# Antibody Fv substitutions against a Brevundimonas toxin

Target, a toxin from Brevundimonas: MARLRISKAARADMRAIFRQSAEMFGLSQADAYVADLHSAFDLIATFPQSGRESRKTEPPVRILPRKAHIILYASDDQGVLILRVRHAREDWLNDPLGHTADTGGEP

Starting Fv, numbered sequentially along each chain: VH: QVQLVQSGAEVKKPGASVKVSCKASGYTFTSYWMHWVRQAPGQGLEWMGRIDPKNGDTKYAPRLQDRVTMTRDTSTSTVYMELSSLRSEDTAVYYCARHSSIGGFDYWGQGTTVTVSS VL: DVVMTQSPLSLPVTLGQPASISCKSSQSVDSDSLFNNLHWFQQRPGQSPRRLIYKVYELSSGVPDRFSGSGSGTDFTLKISRVEAEDVGVYYCMQSNGYSYTFGQGTRLEIK

Predicted starting complex, target first:
């Protein structure tokens, strides 16, 4: 089981998700939803290669979908780092910076 | 422990070439990109390029792309940087640096001084 | 392509006082803060650079928590809450947007 770390940016994402979920669905549902996201973090720590590798970043990051969100993470010799938790339909999937043209995988 | 050990200092004349080595140990060599960064005396850091040691794929700084070549030897866990058509402004300390999978360059070599003088 | 501009270039600081270093990019490093590809390096006198902060906010292993990073878009800041003697050196920001890797000019921190 790899060591699990959560970045400052991802902690902020989790707080925003909780706040939005509580407003839409109440505190009990928000707690359950955030707990489920944390269980996905534990899955990542157990199986660091379970998320797909994105070619839109340099170096590549890994993506694990969970419910309405995606979890962006990376791993190194110290374990895994949760980088971001974003809504599945956010611009990250379509990257407005155009990283898809320069992924480092050129033939 | 992760270590990047570079070859020794070089003195070259203008127009010559130099080849600097960087031997990696303490980690899986092919799992991390390697960068080269140089620093002229009293100056800042300048990125030169990087190599993916898994397949040899490279990307170079546009200013240097006509003169720089990066290669690797996976059997010795060594990356090489060759700079040709040397000029006096190429006098610098040359560093190799490992690209962290989570961000930035997490380990650096000790540096190799290259002096270009007539 | 992307120009990184640091200020100040020379930063004399009294021991125990805070220090702040600015890094500005000529174009957005990460317009929605998705990847945060802005990093900070410290180079002590006579040494190789070392990574201090990665992804704008994240401290490297072994870096004391008196260092912090902040910013987004084009404006980024490195802060030292209380400068110590071991902090003497040159500090560089670097952006890595997938197309290029560029450093700022460096900020020389000295004890006055």
């Amino acid at each position: 089981m790899a060591r699990l770390r959560i970045s400052k940016a991802a902690r902020a994402d989790m707080r925003a998700i909780f706040r939005q979920s509580a407003e839409m669905f109440g505190l009990s549902q928000a707690d359950a939803y955030v707990a489920d996201l944390h269980s996905a973090f534990d899955l990542i720590a157990t199986f660091p290669q379970s998320g797909r590798e994105s070619r839109k970043t340099e170096p590549p990051v890994r993506i694990l979908p969970r419910k309405a969100h995606i979890i962006l993470y990376a791993s190194d010799d110290q374990g895994v780092l949760i980088l971001r938790v974003r809504h599945a339909r956010e611009d990250w999937l379509n990257d407005p910076l155009g990283h898809t043209a320069d992924t480092g995988g050129e033939p | 422990q992760v270590q990047l050990v570079q070859s020794g200092a070089e003195v070259k004349k203008p127009g010559a070439s130099v080849k600097v080595s960087c031997k990696a140990s303490g980690y899986t060599f092919t799992s991390y990109w390697m960068h080269w960064v140089r620093q002229a005396p009293g100056q800042g850091l300048e990125w030169m390029g990087r190599i993916d040691p898994k397949n040899g794929d490279t990307k170079y700084a546009p200013r240097l792309q006509d003169r720089v070549t990066m290669t690797r030897d996976t059997s010795t866990s060594t990356v090489y940087m060759e700079l040709s058509s040397l000029r006096s402004e190429d006098t610098a300390v040359y560093y190799c640096a490992r690209h962290s999978s989570i961000g930035g360059f997490d380990y650096w070599g000790q540096g190799t001084t290259v002096t270009v003088s007539s | 392509d992307v120009v990184m501009t640091q200020s100040p270039l020379s930063l004399p600081v009294t021991l125990g006082q805070p220090a702040s270093i600015s890094c500005k990019s000529s174009q957005s490093v990460d317009s929605d803060s998705l990847f945060n590809n802005l990093h900070w390096f410290q180079q002590r006198p006579g040494q190789s650079p070392r990574r201090l902060i990665y992804k704008v906010y994240e401290l490297s292993s072994g870096v004391p928590d008196r260092f912090s990073g902040s910013g987004s878009g084009t404006d980024f800041t490195l802060k030292i809450s209380r400068v110590e003697a071991e902090d003497v050196g040159v500090y560089y920001c670097m952006q890595s947007n997938g197309y290029s890797y560029t450093f700022g000019q460096g900020t020389r921190l000295e004890i006055k």

All structures and binding effects described here were computed; none were measured.

## VL loops near target T57 and E58

Trial 1 combined VL L34->W, F35->E and S61->Q. In silico, affinity declined relative to the starting design, which remained the running best. VL L34 had packed against target R86 and W92, and VL F35 against target T57, while VL S61 only grazed target Q78. The variant could not be placed reliably, so its contacts offered no explanation.

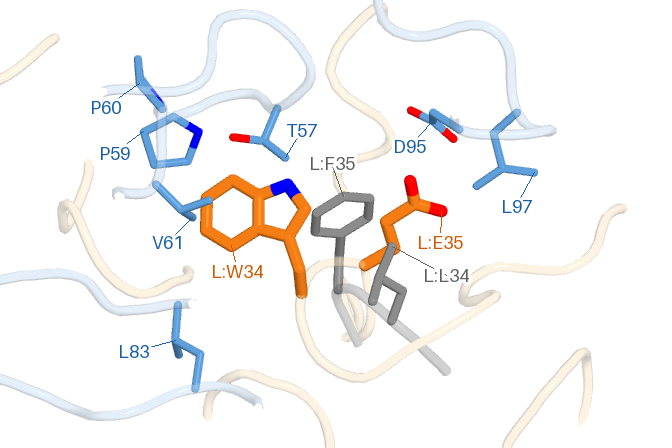
VL L34->W and F35->E overlaid on the earlier pose near target T57, V61 and L83, with old side chains gray, new ones orange and target residues blue. Dashes in these pictures mark polar contacts in a single prediction; a bond that most other predictions lack is treated as absent in the text.

Trial 2 swapped in VL Y101->F, and the Fv ended up a weaker predicted binder. The tyrosine had both packed against target E58 and hydrogen-bonded to it; with phenylalanine, no dependable pose emerged. Since the ring was retained, the hydroxyl's bond to the carboxylate was probably what mattered.

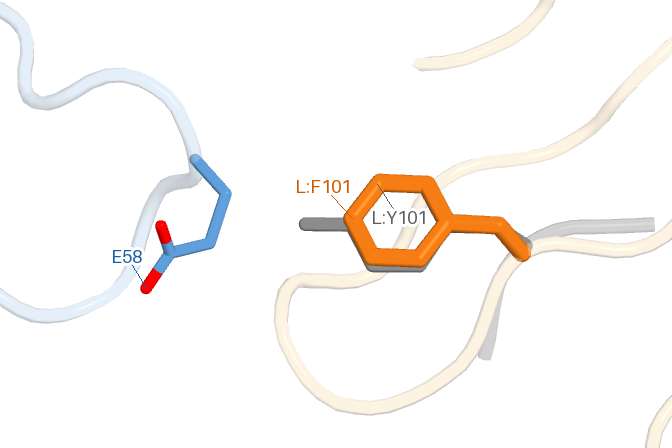
VL Y101->F beside target E58.

## CDR-H2 near target R55

In trial 3, VH D52->E seemed to enhance modelled affinity and was carried forward. The aspartate had made no steady target contact, whereas glutamate formed a salt bridge with target R55. The extra methylene likely brought the same charge within reach. Elsewhere, VH Y32 gained a hydrogen bond to the backbone of target D77.

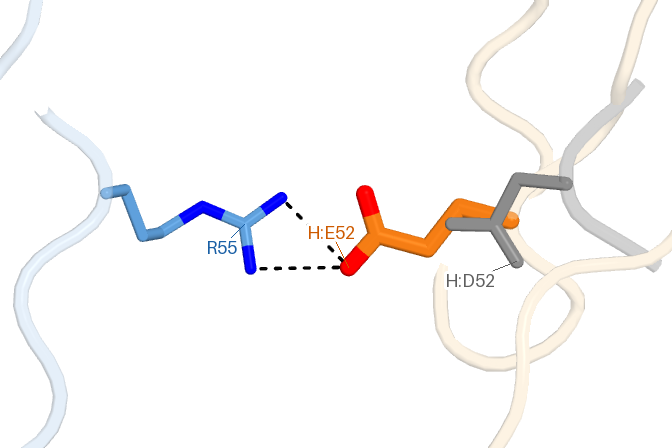
VH D52->E beside target R55.

## Around target E58, D76 and D77

Trial 4 introduced VH I102->L with VL S33->Y and Y101->W, and the predicted hold on the target loosened. VH L102 kept isoleucine's packing on target A74, S75 and D76 but lost target L81. VL W101 merely brushed target E58, without tyrosine's hydrogen bond. VL Y33, replacing a serine that had grazed target R84, packed on target W92 and P96 through G98 and hydrogen-bonded to the P96 backbone. The pose shifted, and VH K59 lost its salt bridge to target E58. The new contacts apparently did not repay the losses.

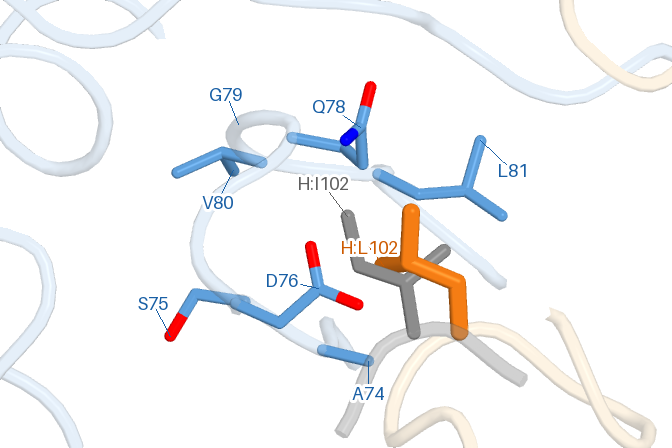
VH I102->L among target A74, S75, D76 and L81.

For trial 5, with VH R98->K, I102->H and D106->S, computed affinity was far lower than the running best's. VH R98 had formed a salt bridge with target D77, and VH I102 had packed on target A74 through D76 and L81. Removing the charge of VH D106 near target D76 and D77 might have eased repulsion, but no credible pose remained to show any benefit.

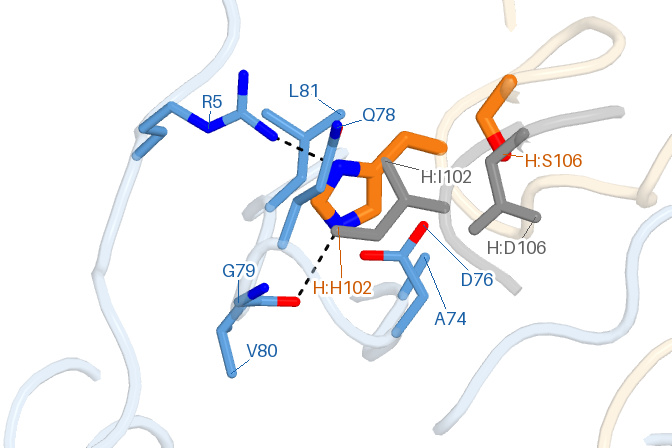
VH I102->H and D106->S near target A74, D76 and L81.

Trial 6 tested VH R50->Y, and affinity declined sharply in silico. The arginine had paired with target E58, and the variant's placement was uncertain. A neutral tyrosine cannot supply that salt bridge, which probably explained the drop.

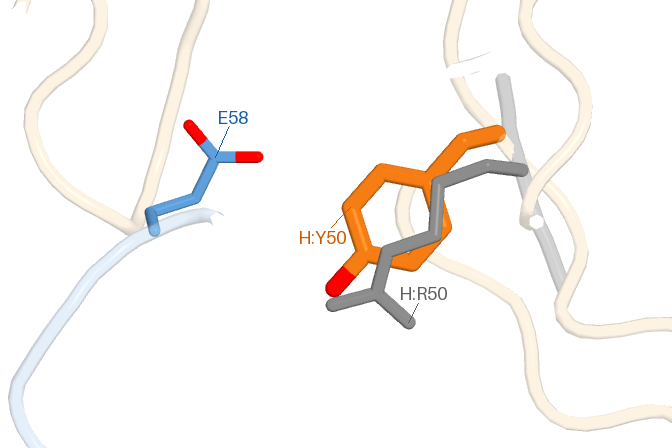
VH R50->Y beside target E58.

Trial 7 swapped in VH R98->K alone, giving a far weaker predicted binder with no trustworthy pose. Keeping the positive charge was therefore insufficient. The salt bridge to target D77 may have depended on arginine's reach or its broad, flat guanidinium group.

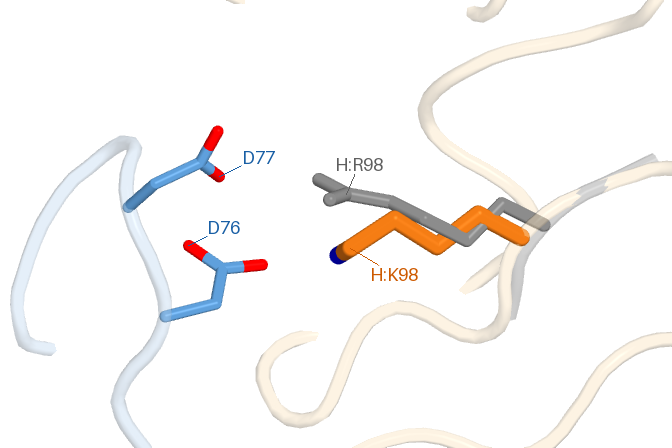
VH R98->K near target D76 and D77.

## CDR-L2 near target R5

In trial 8, VL L59->P seemed to leave predicted affinity about intact, and the running best was unchanged. Leucine had only skimmed target R5 and proline made no steady contact, so there was apparently little to lose.

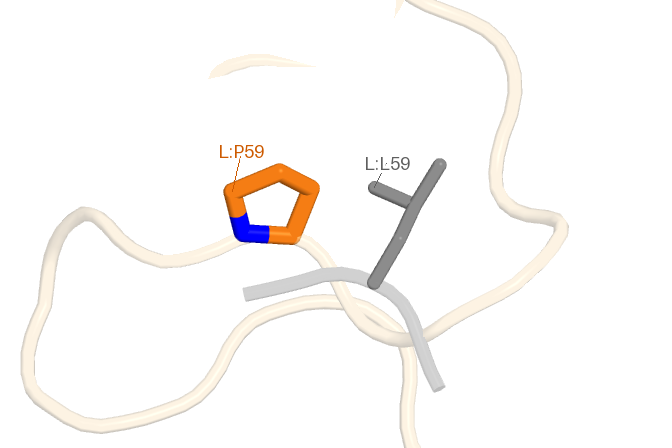
VL L59->P, with no target residue close enough to draw.

## VH polar contacts and the VL loops

With VH R50->A, VH S100->N and VL L34->Q present in trial 9, the modelled hold loosened greatly. VH R50 had bridged to target E58, VH S100 had hydrogen-bonded to target D76, and VL L34 had rested on target P96. The new contacts could not be determined. The result agreed with trial 6 on the arginine's importance, although the other substitutions could have contributed.

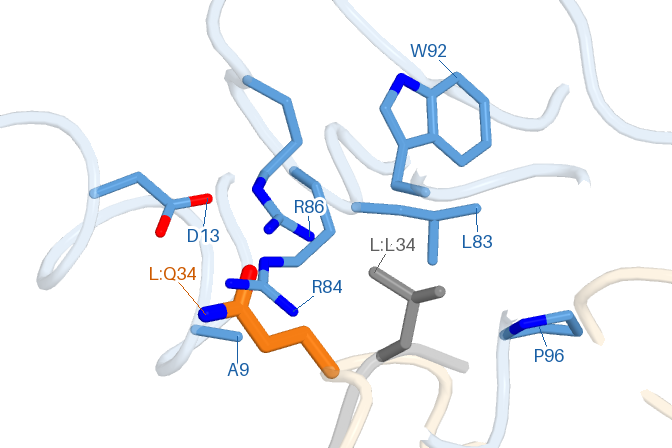
VL L34->Q overlaid on the earlier pose near target R84, W92 and P96.

For trial 10, with VH E52->D, VH I102->P and VL Y101->N, computed affinity was far lower, and no reliable complex emerged. The substitutions shortened the side chain reaching target R55, replaced the isoleucine lying against target A74 and L81, and removed the tyrosine bonded to target E58. Proline may also have distorted CDR-H3, but the effects could not be separated.

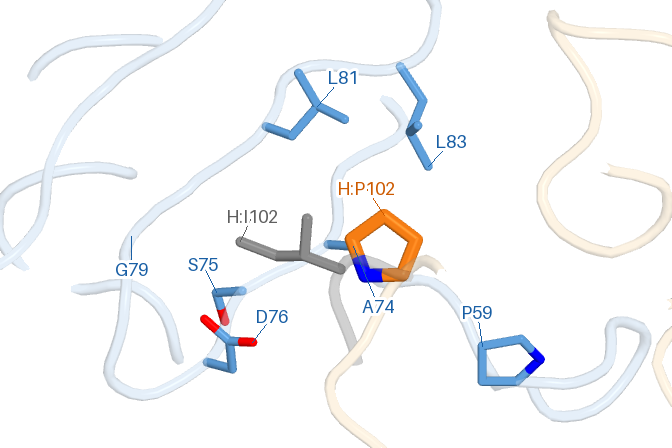
VH I102->P overlaid on the earlier pose near target A74, S75, D76 and L81.

Trial 11 combined VH R98->Y with VL Y57->W and L59->P. In silico, affinity declined relative to the running best. VH Y98 only grazed target D76 and D77, and both the salt bridge to D77 and the backbone hydrogen bond from VH Y32 disappeared. VL W57 kept tyrosine's packing on target K8 and added A9, while VL P59 lost a faint touch on target R5. VH V2 and S100 gained packing on target D77 and D76, respectively, but this seemed a poor exchange for the polar bonds.

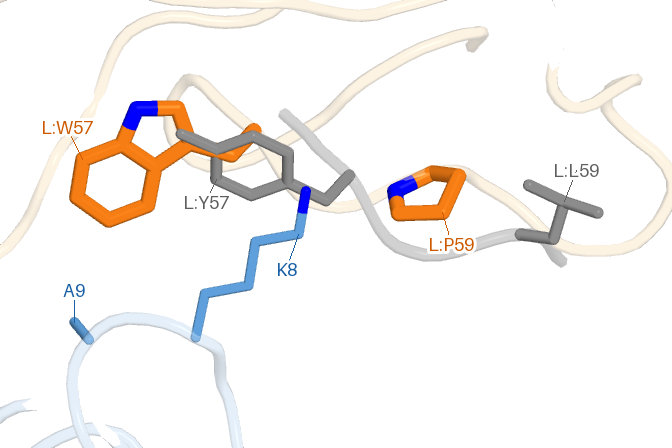
VL Y57->W and L59->P with target K8 and A9.

Trial 12 swapped in VH Y32->K, VH S100->H and VL E58->W, and the Fv ended up a much weaker predicted binder. VH Y32 and S100 had hydrogen-bonded to the target's D77 backbone and D76, respectively, and VL E58 had lain against target L81. Disrupting those bonds was a plausible cause, though the variant's pose was too uncertain to tell.

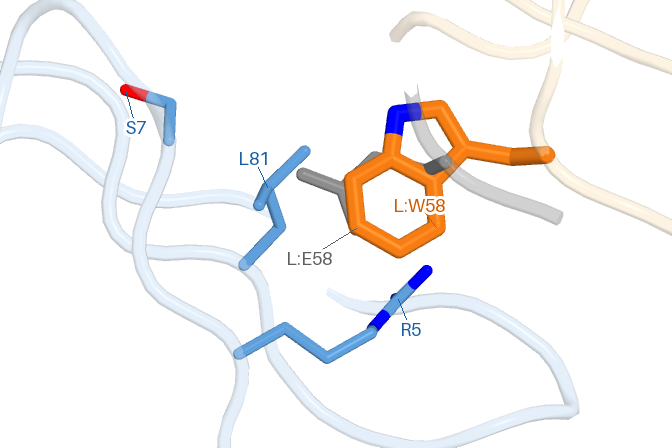
VL E58->W near target R5, S7 and L81.

## CDR-L1, CDR-L2 and neighbouring aromatics

In trial 13, VL E58->L seemed to enhance computed affinity and joined the running best. Glutamate had packed on target L81; leucine kept that contact and added target R5. VL L34 also gained target L83, while VL F35 lost target V61. A nonpolar side chain probably suited target L81 better than a carboxylate, which is costly to shield from water.

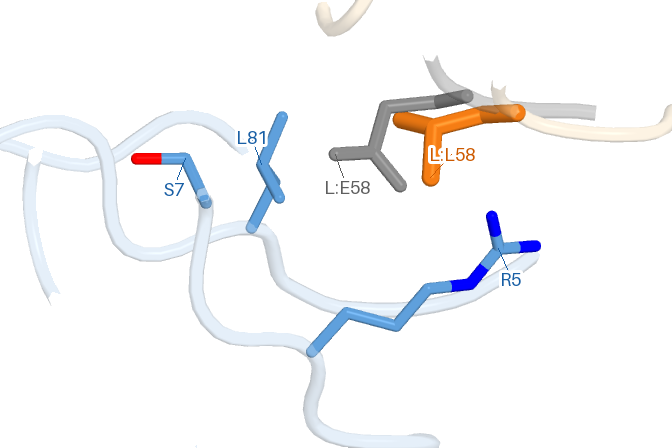
VL E58->L near target R5, S7 and L81.

With VH W33->Y, VL L34->I and VL Y54->F present in trial 14, the predicted hold tightened, and all were kept. VH Y33 retained tryptophan's packing on target E58 and P60 but lost P59. VL I34 lay against target L72, R84 and W92, whereas leucine had met target T57 and L83. VL F54 packed on target R5 in place of tyrosine's hydrogen bond. Better shape fit may have been responsible, but no substitution was isolated.

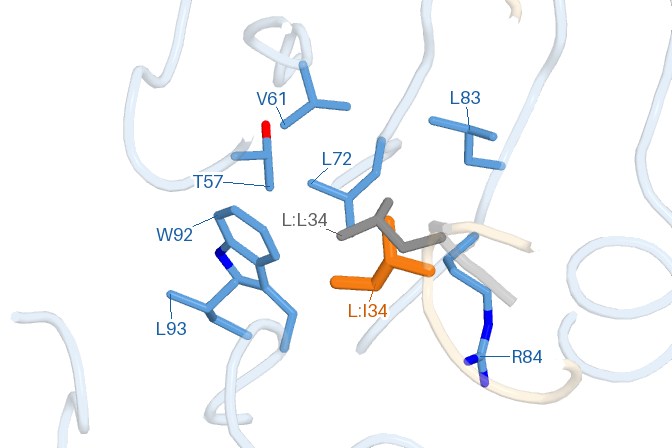
VL L34->I among target T57, L72, L83, R84 and W92.

For trial 15, with VL S33->N, Y57->D and Y101->R, modelled affinity was lower than the running best's. VL N33 traded faint contacts with target R84 and P96 for an equally faint touch on target A9. VL D57 formed a salt bridge with target K8 but gave up tyrosine's packing and backbone hydrogen bond there. VL R101 scarcely reached target E58 and P59, losing the hydrogen bond to E58. VH K59 also lost its bridge to target E58, and VH Y33 its packing on target P60. Complementary charges apparently could not stand in for the tyrosines in this combination.

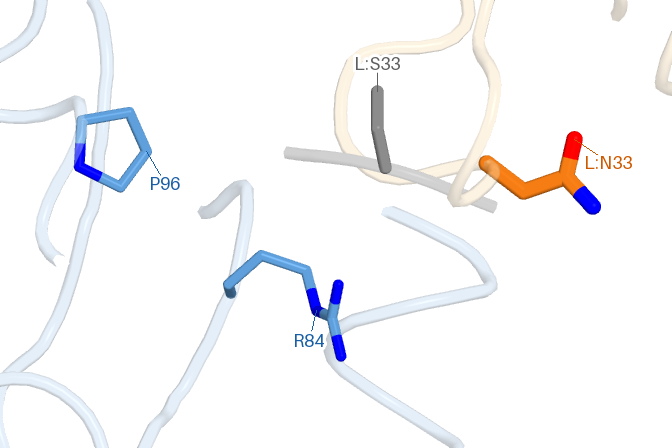
VL S33->N near target R84 and P96.

Trial 16 combined VL V29->I, S31->P and V56->I. In silico, affinity improved over the running best, and all were kept. None of these positions contacted the target steadily before or after, so their contacts did not explain the gain. They may have steadied the light-chain loops.

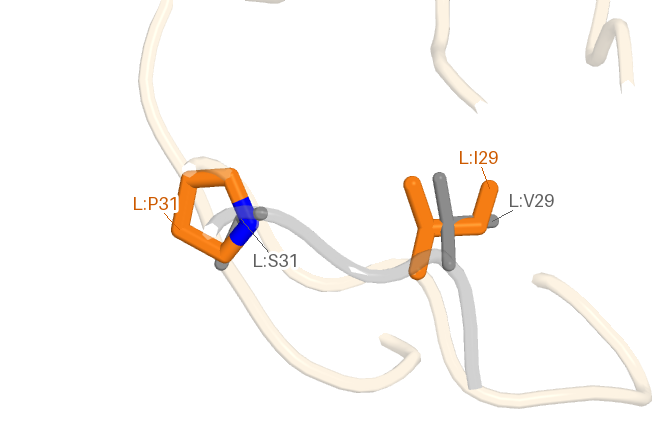
VL S31->P and V29->I, with no target residue close enough to draw.

## The whole interface

The best design overall came from trial 16 and was predicted to bind far better than the start. It carried VH W33->Y and D52->E, with VL V29->I, S31->P, L34->I, Y54->F, V56->I and E58->L.

Its sequence: VH: QVQLVQSGAEVKKPGASVKVSCKASGYTFTSYYMHWVRQAPGQGLEWMGRIEPKNGDTKYAPRLQDRVTMTRDTSTSTVYMELSSLRSEDTAVYYCARHSSIGGFDYWGQGTTVTVSS VL: DVVMTQSPLSLPVTLGQPASISCKSSQSIDPDSIFNNLHWFQQRPGQSPRRLIFKIYLLSSGVPDRFSGSGSGTDFTLKISRVEAEDVGVYYCMQSNGYSYTFGQGTRLEIK

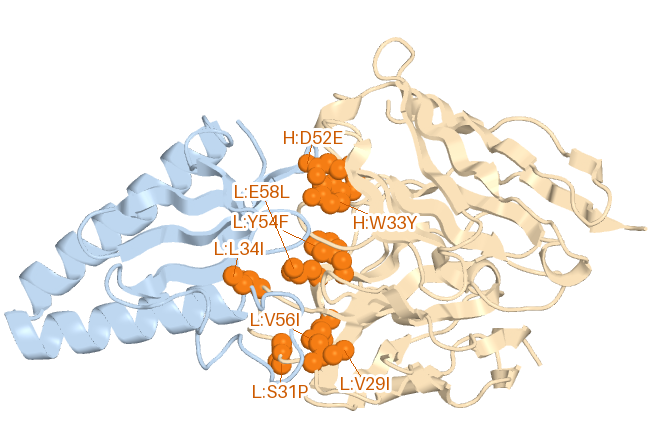
The final complex, with the target pale blue, the binder pale orange and side chains that differ from the start as orange spheres.

The predictions favored precisely placed polar partners for the target's charged loops. Target E58 was held by VH R50, VH K59 and the hydroxyl of VL Y101, with VH Y33 packed alongside. Target D76 and D77 were met by VH R98, Y32 and S100, and target R55 called for glutamate's length at VH 52.

Along the target's strands, the predictions favored nonpolar side chains: VH I102 and VL L58 against target L81, and VL I34, which in the final model lay on target T57 and L83. VL F35 also covered target T57, while VL Y57 supplied packing and a backbone hydrogen bond at target K8. Positions without direct contact also offered room for improvement.

The predictions disfavored replacing VH R50, VH R98 or VL Y101, even with lysine at VH 98 or phenylalanine at VL 101. Replacements of VH I102 and S100 also fared poorly, though only combinations were tried. Variants that gained packing while giving up bonds to target E58 or D77 were predicted to bind more weakly.